Designing a nanobody against a Rhizobium DUF982 domain-containing protein

Target, a DUF982 domain-containing protein from an unclassified Rhizobium: MDPKRWSRPIYFQASRYGEFRTVTNTSEAATALNTAWPIDRGRSLKTAKRTCQQVLSGKRPPSEARNAFIAAAVEANVYVKER

Starting nanobody, numbered sequentially along the chain: QVQLQESGGGLVQAGGSLTLSCAVSGLTFRFHLMGWFRQAPGKEREFVAAIDGIDGDTYYTDSVKGRFTISRDNAKNTVFLQMNSLKPEDTAVYYCAAQRVILLEILKRPSAYKYWGQGTQVTVSS

Predicted structure:
Amino acid sequence: MDPKRWSRPIYFQASRYGEFRTVTNTSEAATALNTAWPIDRGRSLKTAKRTCQQVLSGKRPPSEARNAFIAAAVEANVYVKER
Amino acid sequence: QVQLQESGGGLVQAGGSLTLSCAVSGLTFRFHLMGWFRQAPGKEREFVAAIDGIDGDTYYTDSVKGRFTISRDNAKNTVFLQMNSLKPEDTAVYYCAAQRVILLEILKRPSAYKYWGQGTQVTVSS
């Protein structure tokens, strides 16, 4: 399965006491949004989940999932850093 | 309510030094990239320096490397810009700014920063 790789990974910390995690592809981003996200509601969160699905099915470029993930992180007050 | 308050600006002779401070309230200081920008008359606001609140990584524009040092005090929610070997071309209004996203392609762009101070004037005479 093609995970839809990103050219530049994102390093993030979902909560103040949580581990730092690296996201290198759309599949990893989708997992983070669906399983361990610090909020369960949000417009940017919903958009990021949908965009990741569309990217994984080949309908949108991987950069759009990366951008949507960053917007969801800002919405959820999640620290993000490009490495 | 987020407030960024700059201080420490003034008039100084070329070759001199100044320390700018930015007091921050109303946000989780540690989770932000704190930056300094400057705007000279008739010019666009330009990036000077930034510091990551989590790991302390610093970023500088080329023209200030080796002369300016950004630092922070997380306990006092304060960011500093130590400016040494000042030149007339450093004359500008200096702004403190904050964003929570640290991406190499946008961290130097003013449009990426959500919160801004009012600015402090630095004037370097020859």

All structures and binding outcomes here come from computer prediction, and none has been measured in the laboratory.

Q: In CDR3, the binder's Leu104 makes a backbone hydrogen bond to target Glu82. Is the binder predicted to be worse after p.Leu104Tyr than its parent, the best design so far?

A: No, it is predicted to bind about the same, and the parent stays. Tyr104 keeps the bond, which probably depends little on the side chain.

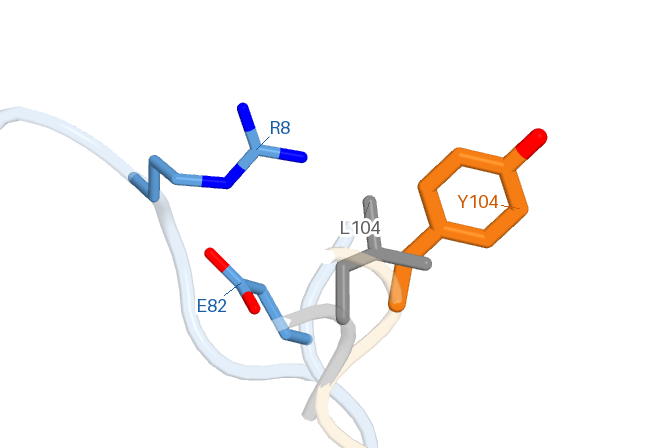
p.Leu104Tyr near target Arg8 and Glu82, with the old side chain gray, the new one orange and target residues blue. Only one of the repeated predictions is pictured each time, with dashes for its possible hydrogen bonds; the description keeps to bonds found in a majority of the models.

Q: The binder's Ile102, in CDR3, rests on target Tyr79 and Lys81 and pairs backbones with Val80 and Glu82. Does the p.Ile102Val variant lose predicted affinity?

A: No, it gains predicted affinity and becomes the parent. Val102 keeps the packing and the Val80 pairing, though not the Glu82 bond. Elsewhere, binder Arg100 finds target Gln13, and binder Arg30 moves away from the like-charged target Arg16. Valine suits strands, and its smaller size may let the loop settle better.

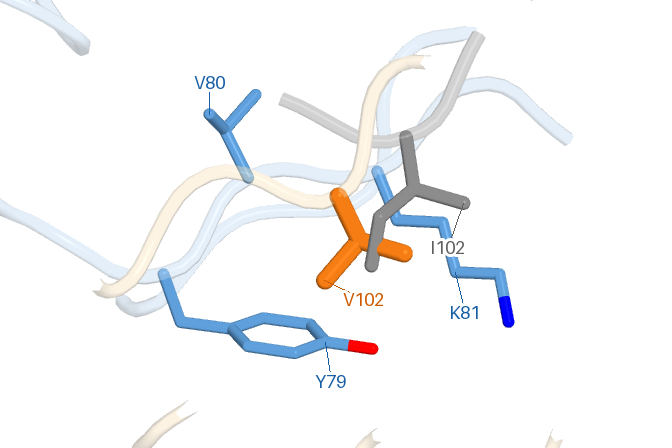
p.Ile102Val with target Tyr79, Val80 and Lys81.

Q: The binder's Ile54 (CDR2) lies against target Phe20 and Tyr79, and its Leu103 (CDR3) against Lys81 and Glu82. If we swap in p.Ile54Leu + p.Leu103Gly, does the modelled hold change?

A: Yes, the modelled hold weakens, so the parent stays. Leu54 meets the same rings, while Gly103 only grazes Glu82. Lost packing at 103 is the likelier cause, though neither change is tried alone.

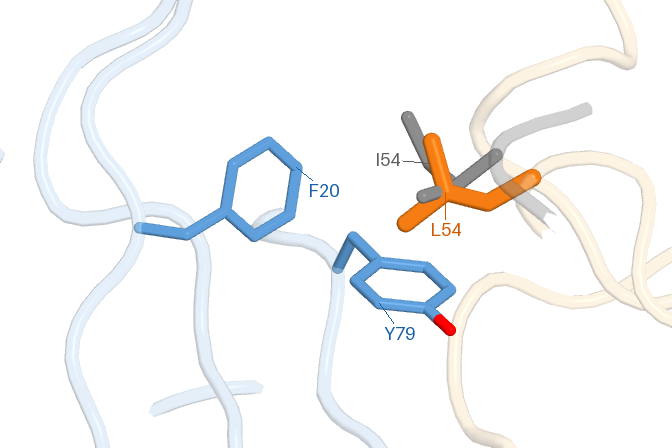
p.Ile54Leu with target Phe20 and Tyr79.

Q: The binder's Asp52 (CDR2) touches and hydrogen-bonds to target Tyr79 and forms a salt bridge with Lys81. Its Val101 (CDR3) sits on target Val74 and Val80. Is p.Asp52Tyr + p.Val101Glu expected to be a worse binder?

A: Yes, it is expected to bind far worse and is dropped. The model cannot place it reliably. Removing the acid beside Lys81 and bringing a charge to the target's valines could each be costly.

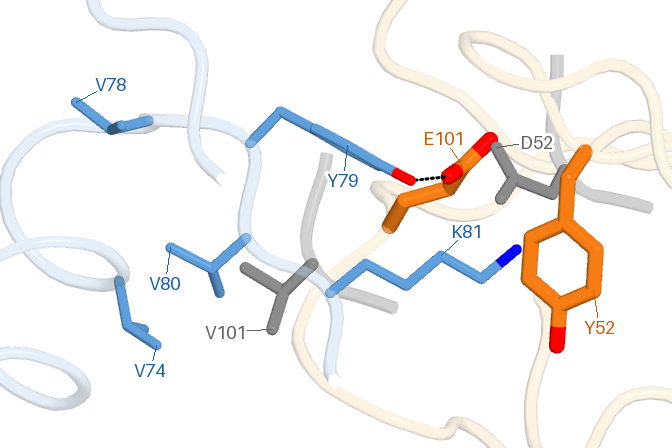
p.Asp52Tyr and p.Val101Glu with target Val74, Val78, Tyr79, Val80 and Lys81.

Q: The binder's Ile54 still contacts target Phe20 and Tyr79. Does the p.Ile54Asn variant lose computed affinity?

A: No, computed affinity is roughly preserved, and the parent stays. Asn54 touches Tyr79 but leaves Phe20, which suggests that this position does not need a hydrophobic side chain.

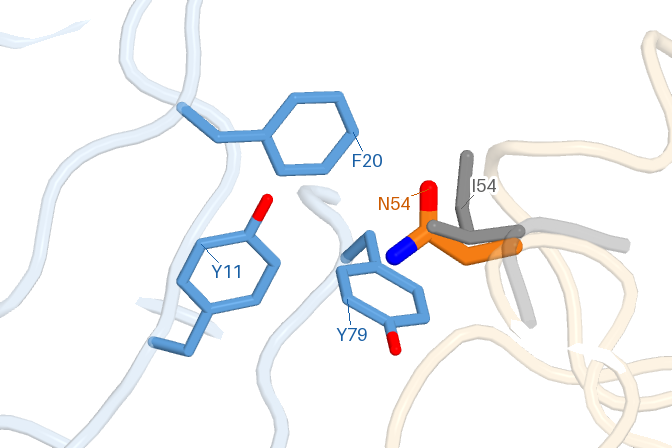
p.Ile54Asn with target Tyr11, Phe20 and Tyr79.

Q: The binder's Phe31 (CDR1) leans on target Gly18 and Phe20, and its Asp55 (CDR2) forms a salt bridge with Lys81. With p.Phe31Lys + p.Asp55Glu, is the binder predicted to hold on any differently?

A: Not really; the predicted hold is much as before, and the parent stays. The binder shifts: Lys31 touches target Asn77 and bonds to its backbone, while the longer Glu55 meets Phe20 and bridges to Lys81 and Arg83. Binder Arg100 loses its bonds to target Gln13 and Val80, so gains and losses may cancel.

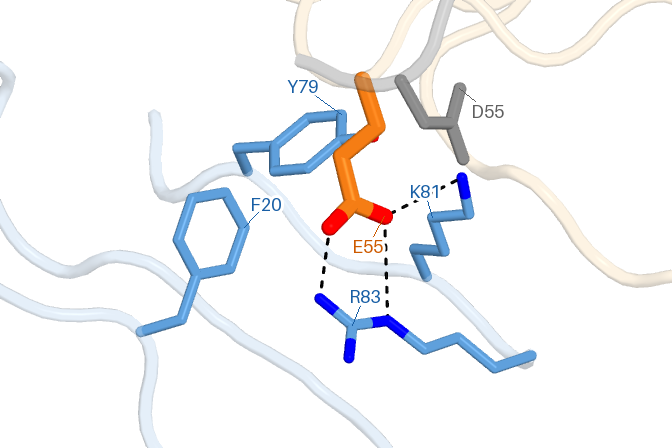
p.Asp55Glu with target Phe20, Tyr79, Lys81 and Arg83.

Q: The binder's Asp55 pairs with target Lys81. Its Arg100 (CDR3) hydrogen-bonds to target Gln13, lies along Asn77 and Val78, and pairs backbones with Val80. Is the binder predicted to be worse after p.Asp55Gly + p.Arg100Gly?

A: Yes, it is predicted to bind far worse, with no dependable placement, and is discarded. The glycines remove an acid and a long packing side chain, and may also loosen both loops.

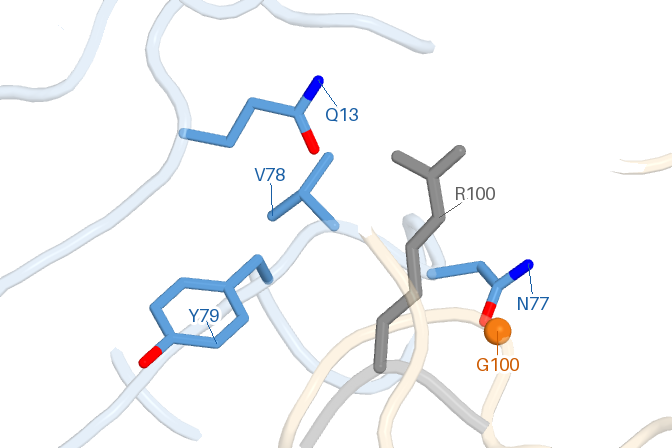
p.Arg100Gly overlaid on the parent's pose, with target Gln13, Asn77, Val78 and Tyr79.

Q: The binder's Arg100 reaches target Gln13, Asn77, Val78 and Val80, and its Val101 touches Val74 and Val80. Does p.Arg100Ser + p.Val101Met lose expected affinity?

A: Yes, expected affinity falls, and the parent stays. The binding position is uncertain. Serine may be too short to replace arginine's packing, or methionine may fit poorly beside the target's valines.

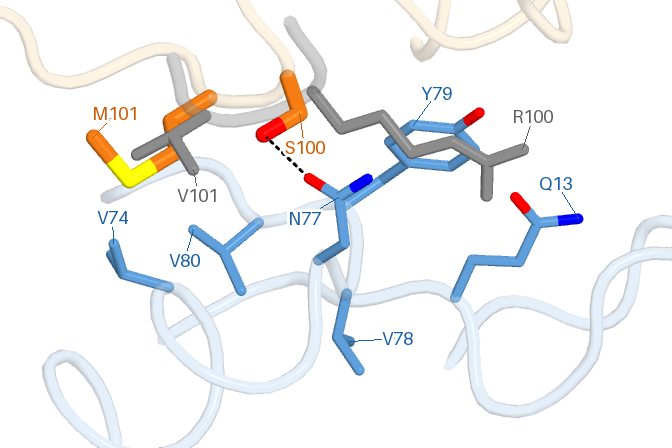
p.Arg100Ser and p.Val101Met with target Gln13, Val74, Asn77, Val78, Tyr79 and Val80.

Q: The binder's Arg100 and Val102 both pair with the backbone of target Val80, and Val102 also rests on Tyr79 and Lys81. If we swap in p.Arg100Leu + p.Val102Lys, does the modelled hold differ?

A: Yes, the modelled hold is far weaker, and the variant is set aside without a trustworthy structure. Lys102 would bring positive charge beside target Lys81, and leucine lacks arginine's reach and polar tip. Either could matter.

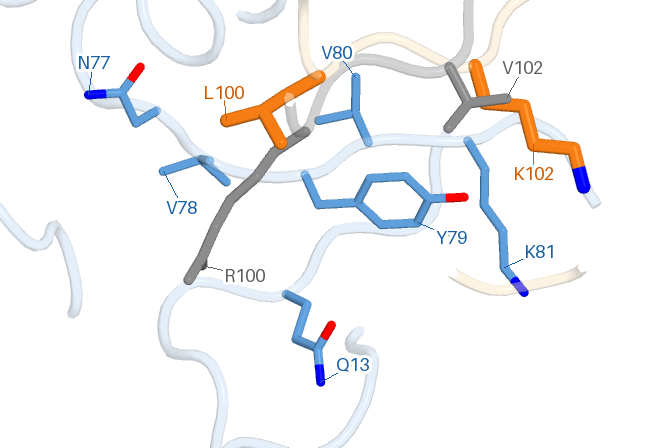
p.Arg100Leu and p.Val102Lys with target Gln13, Asn77, Val78, Tyr79, Val80 and Lys81.

Q: The binder's Ile54 touches target Phe20 and Tyr79, its Arg100 contacts Gln13, Asn77, Val78 and Val80, and its Leu104 now has no lasting contact. Is p.Ile54Asn + p.Arg100Lys + p.Leu104Arg predicted to be a worse binder?

A: No, it is predicted to bind better and becomes the parent. Asn54 touches both rings. Lys100 gives up Gln13, keeps the other contacts, and adds Tyr79 packing and a bond to Asn77's backbone. Arg104 gains a salt bridge and a backbone bond with target Glu82, despite nearing the target's positive Arg8. Since Asn54 alone made little difference, the CDR3 changes probably contribute, in unknown shares.

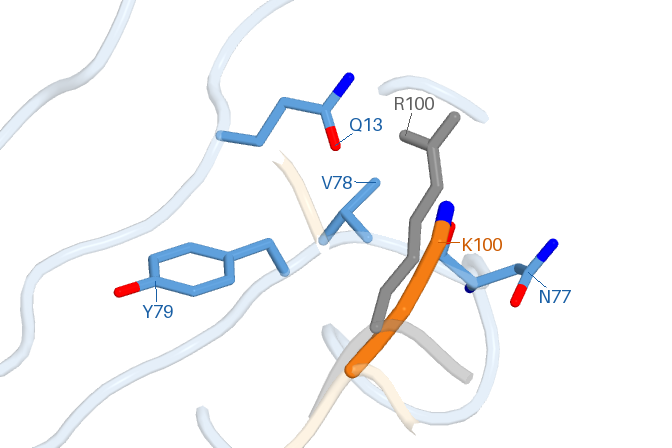
p.Arg100Lys with target Gln13, Asn77, Val78 and Tyr79.

Q: The binder's Phe31 touches target Gln13, Gly18 and Phe20, and its Lys100 runs along Asn77 to Val80. Does the p.Phe31Val + p.Lys100Arg variant lose computed affinity?

A: Yes, computed affinity is lost, and the parent stays. Val31 contacts Phe20 and Tyr79 but not Gln13 or Gly18. Arg100 keeps lysine's contacts except Tyr79. Reduced packing at either site could be responsible.

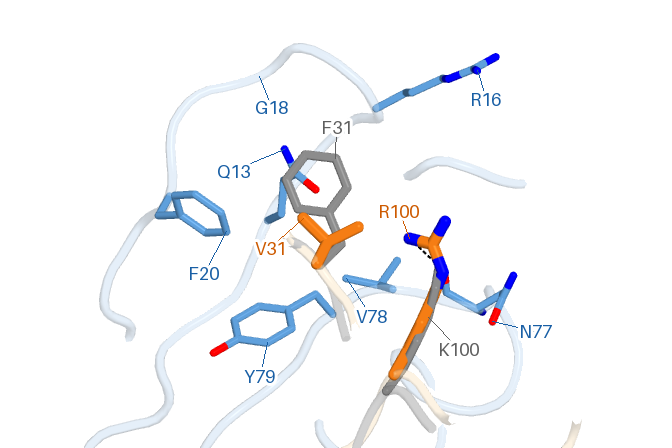
p.Phe31Val and p.Lys100Arg with target Gln13, Arg16, Gly18, Phe20, Asn77, Val78 and Tyr79.

Q: The binder's Val101 sits on target Val74 and Val80, while its Ile106, also in CDR3, has no regular partner. With p.Val101Ser + p.Ile106Arg, is the hold expected to change?

A: Yes, it is expected to hold on better, and this is the new parent. Ser101 only brushes the valines, while Arg106 settles against Val74 on the target's helix. Binder Glu105 also leaves the like-charged target Glu82. The small serine may make room for arginine's long stem, but the two effects cannot be separated.

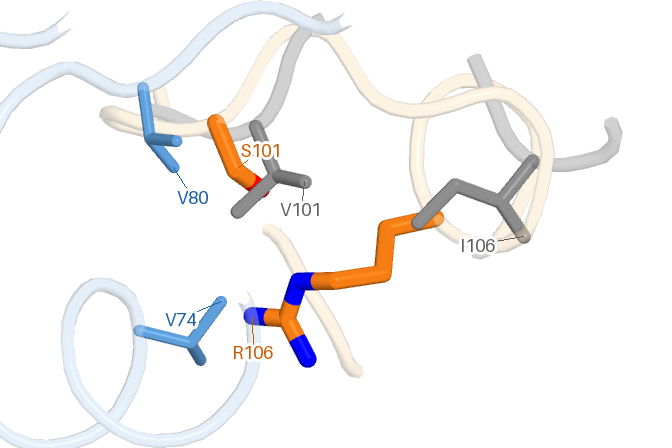
p.Val101Ser and p.Ile106Arg with target Val74 and Val80.

Q: The binder's Asp55 now forms salt bridges with target Lys81 and Arg83. Is the binder predicted to be worse after p.Asp55Tyr?

A: Yes, it is predicted to bind far worse and is rejected. No reliable arrangement emerges. This lone change suggests that the basic patch needs an acid here, though tyrosine's bulk may also hurt.

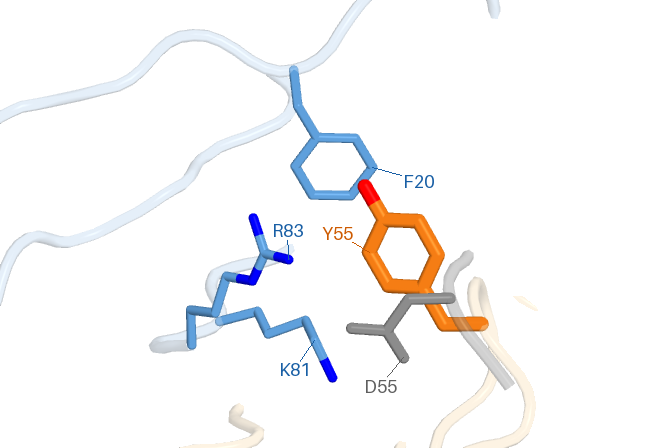
p.Asp55Tyr with target Phe20, Lys81 and Arg83.

Q: The binder's Lys100 and Val102 line the target from Asn77 to Glu82, pairing with its backbone, and Ser101 skims Val74 and Val80. Does p.Lys100Trp + p.Ser101Leu + p.Val102Trp lose modelled affinity?

A: Yes, much modelled affinity is lost, and the parent stays. The model finds no convincing fit. So much added bulk plausibly keeps the backbones apart, though no single change can be blamed.

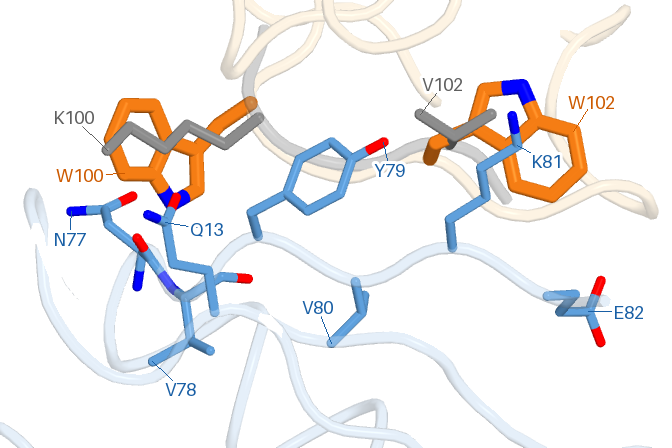
p.Lys100Trp and p.Val102Trp with target Gln13, Asn77, Val78, Tyr79, Val80, Lys81 and Glu82.

Q: The binder's Phe31 rests on target Gln13, Gly18 and Phe20, and its Leu107 (CDR3) makes no consistent contact. If we swap in p.Phe31Leu + p.Leu107Ile, does the predicted hold change?

A: Yes, it is predicted to hold on better and becomes the parent. Leu31 nestles against target Gln13, Arg16 and Tyr79, and binder Arg30 gains hydrogen bonds to Gln13 and the Arg16 backbone. Leucine may seat CDR1 better, although Ile107, still without a steady contact, could help indirectly.

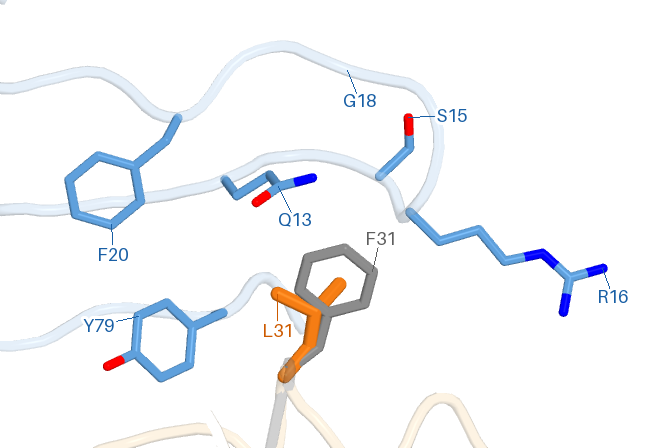
p.Phe31Leu with target Gln13, Ser15, Arg16, Gly18, Phe20 and Tyr79.

Q: The binder's Leu31 touches target Gln13, Arg16 and Tyr79, and its Leu103 covers Ile70, Val80, Lys81 and Glu82. Is p.Leu31Ile + p.Leu103His expected to be a worse binder?

A: Yes, it is expected to bind far worse, cannot be positioned with confidence, and is dropped. Polar histidine may suit Ile70 and Val80 poorly, and isoleucine's branching near the backbone may disturb CDR1.

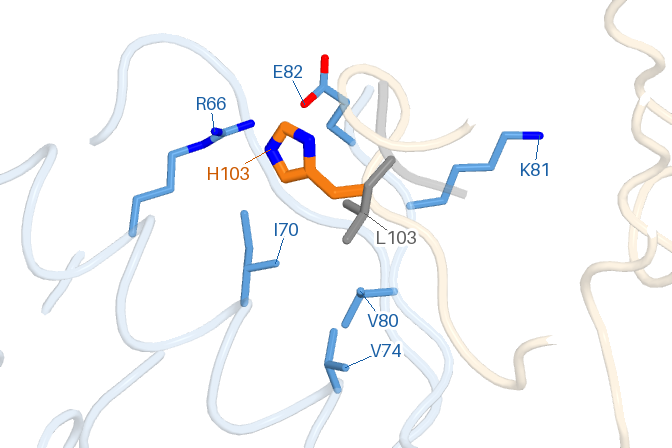
p.Leu103His with target Arg66, Ile70, Val74, Val80, Lys81 and Glu82.

Q: The binder's Arg106 lies against target Val74. Does the p.Arg106Pro variant lose predicted affinity?

A: Yes, predicted affinity drops sharply, and the parent stays. The complex is too uncertain to show contacts. Proline probably cannot reach Val74, and its rigid ring may distort CDR3.

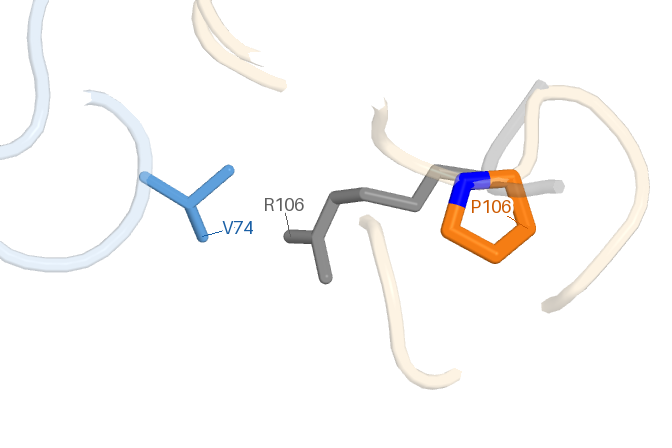
p.Arg106Pro overlaid on the parent's pose, with target Val74.

Q: The binder's Arg30 (CDR1) bonds to target Gln13 and the Arg16 backbone, while its Asp55 and Asp57 (CDR2) bridge to Lys81 and Arg83. With p.Arg30Met + p.Asp55Lys + p.Asp57Asn, does the computed hold differ?

A: Yes, the computed hold is far weaker, with no settled placement, so the parent stays. Methionine cannot make arginine's side-chain hydrogen bonds, and CDR2 would offer the basic patch a positive charge in place of two acids. All three changes may contribute.

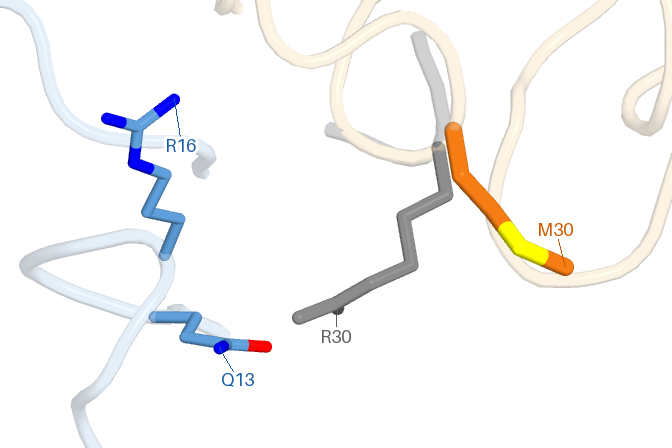
p.Arg30Met overlaid on the parent's pose, with target Gln13 and Arg16.

Q: The binder's Asp55 pairs with target Lys81 and Arg83, and its Arg106 touches Val74. Is the binder predicted to be worse after p.Asp55Glu + p.Arg106Ile?

A: Yes, it is predicted to bind far worse, lacks a reliable fit, and is not kept. Glu55 was tolerated earlier, which casts suspicion on losing Arg106 now that residue 101 is small. That earlier round had a different parent and companion change, however, so glutamate's extra length may matter too.

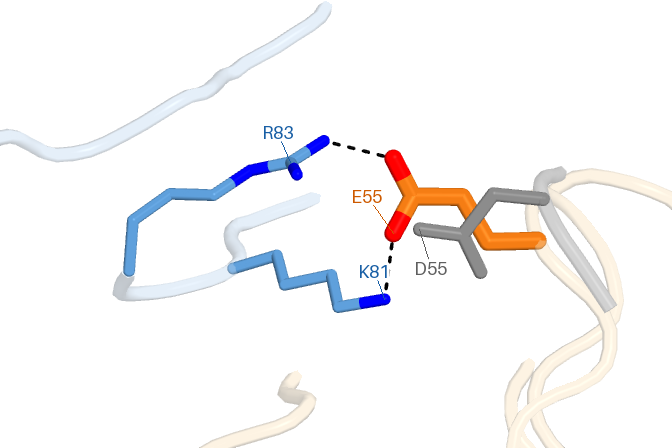
p.Asp55Glu with target Lys81 and Arg83.

The best design carries p.Phe31Leu + p.Ile54Asn + p.Arg100Lys + p.Val101Ser + p.Ile102Val + p.Leu104Arg + p.Ile106Arg + p.Leu107Ile. It is predicted to bind far better than the starting nanobody, with a confidently modelled interface.

Final sequence: QVQLQESGGGLVQAGGSLTLSCAVSGLTFRLHLMGWFRQAPGKEREFVAAIDGNDGDTYYTDSVKGRFTISRDNAKNTVFLQMNSLKPEDTAVYYCAAQKSVLRERIKRPSAYKYWGQGTQVTVSS

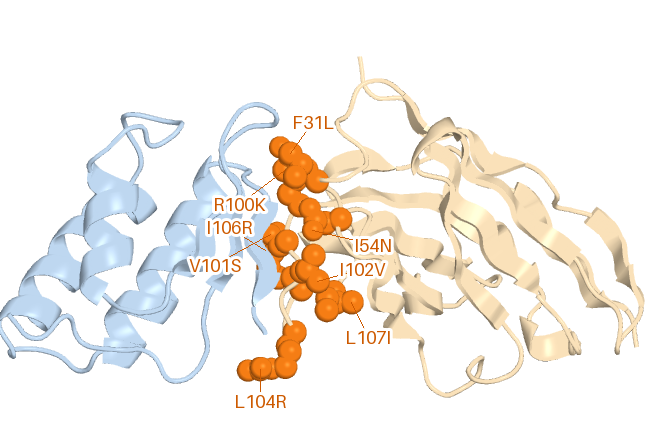
The whole final complex, with the target pale blue, the binder pale orange and side chains that differ from the start as orange spheres.

The predictions favor a CDR3 that pairs backbones with the target's Tyr79 to Glu82 strand. On the binder, that goes with a long, positive side chain at 100, a compact valine at 102, and leucine at 103 covering target Ile70 and Val80. Arginine at 104 reaches target Glu82, and arginine at 106, together with a small residue at 101, reaches Val74. In CDR2, the predictions favor aspartates at 52, 55 and 57 facing target Lys81 and Arg83, while 54 can be polar or hydrophobic. In CDR1, they favor Arg30 and Leu31 against target Gln13 and Arg16.

The predictions disfavor removing the CDR2 acids, crowding 100 to 102 with bulky residues, placing positive charge beside target Lys81, and replacing the binder's Leu103 or Arg106. Most of these warnings rest on combined changes; only tyrosine at 55 and proline at 106 are predicted to weaken binding on their own.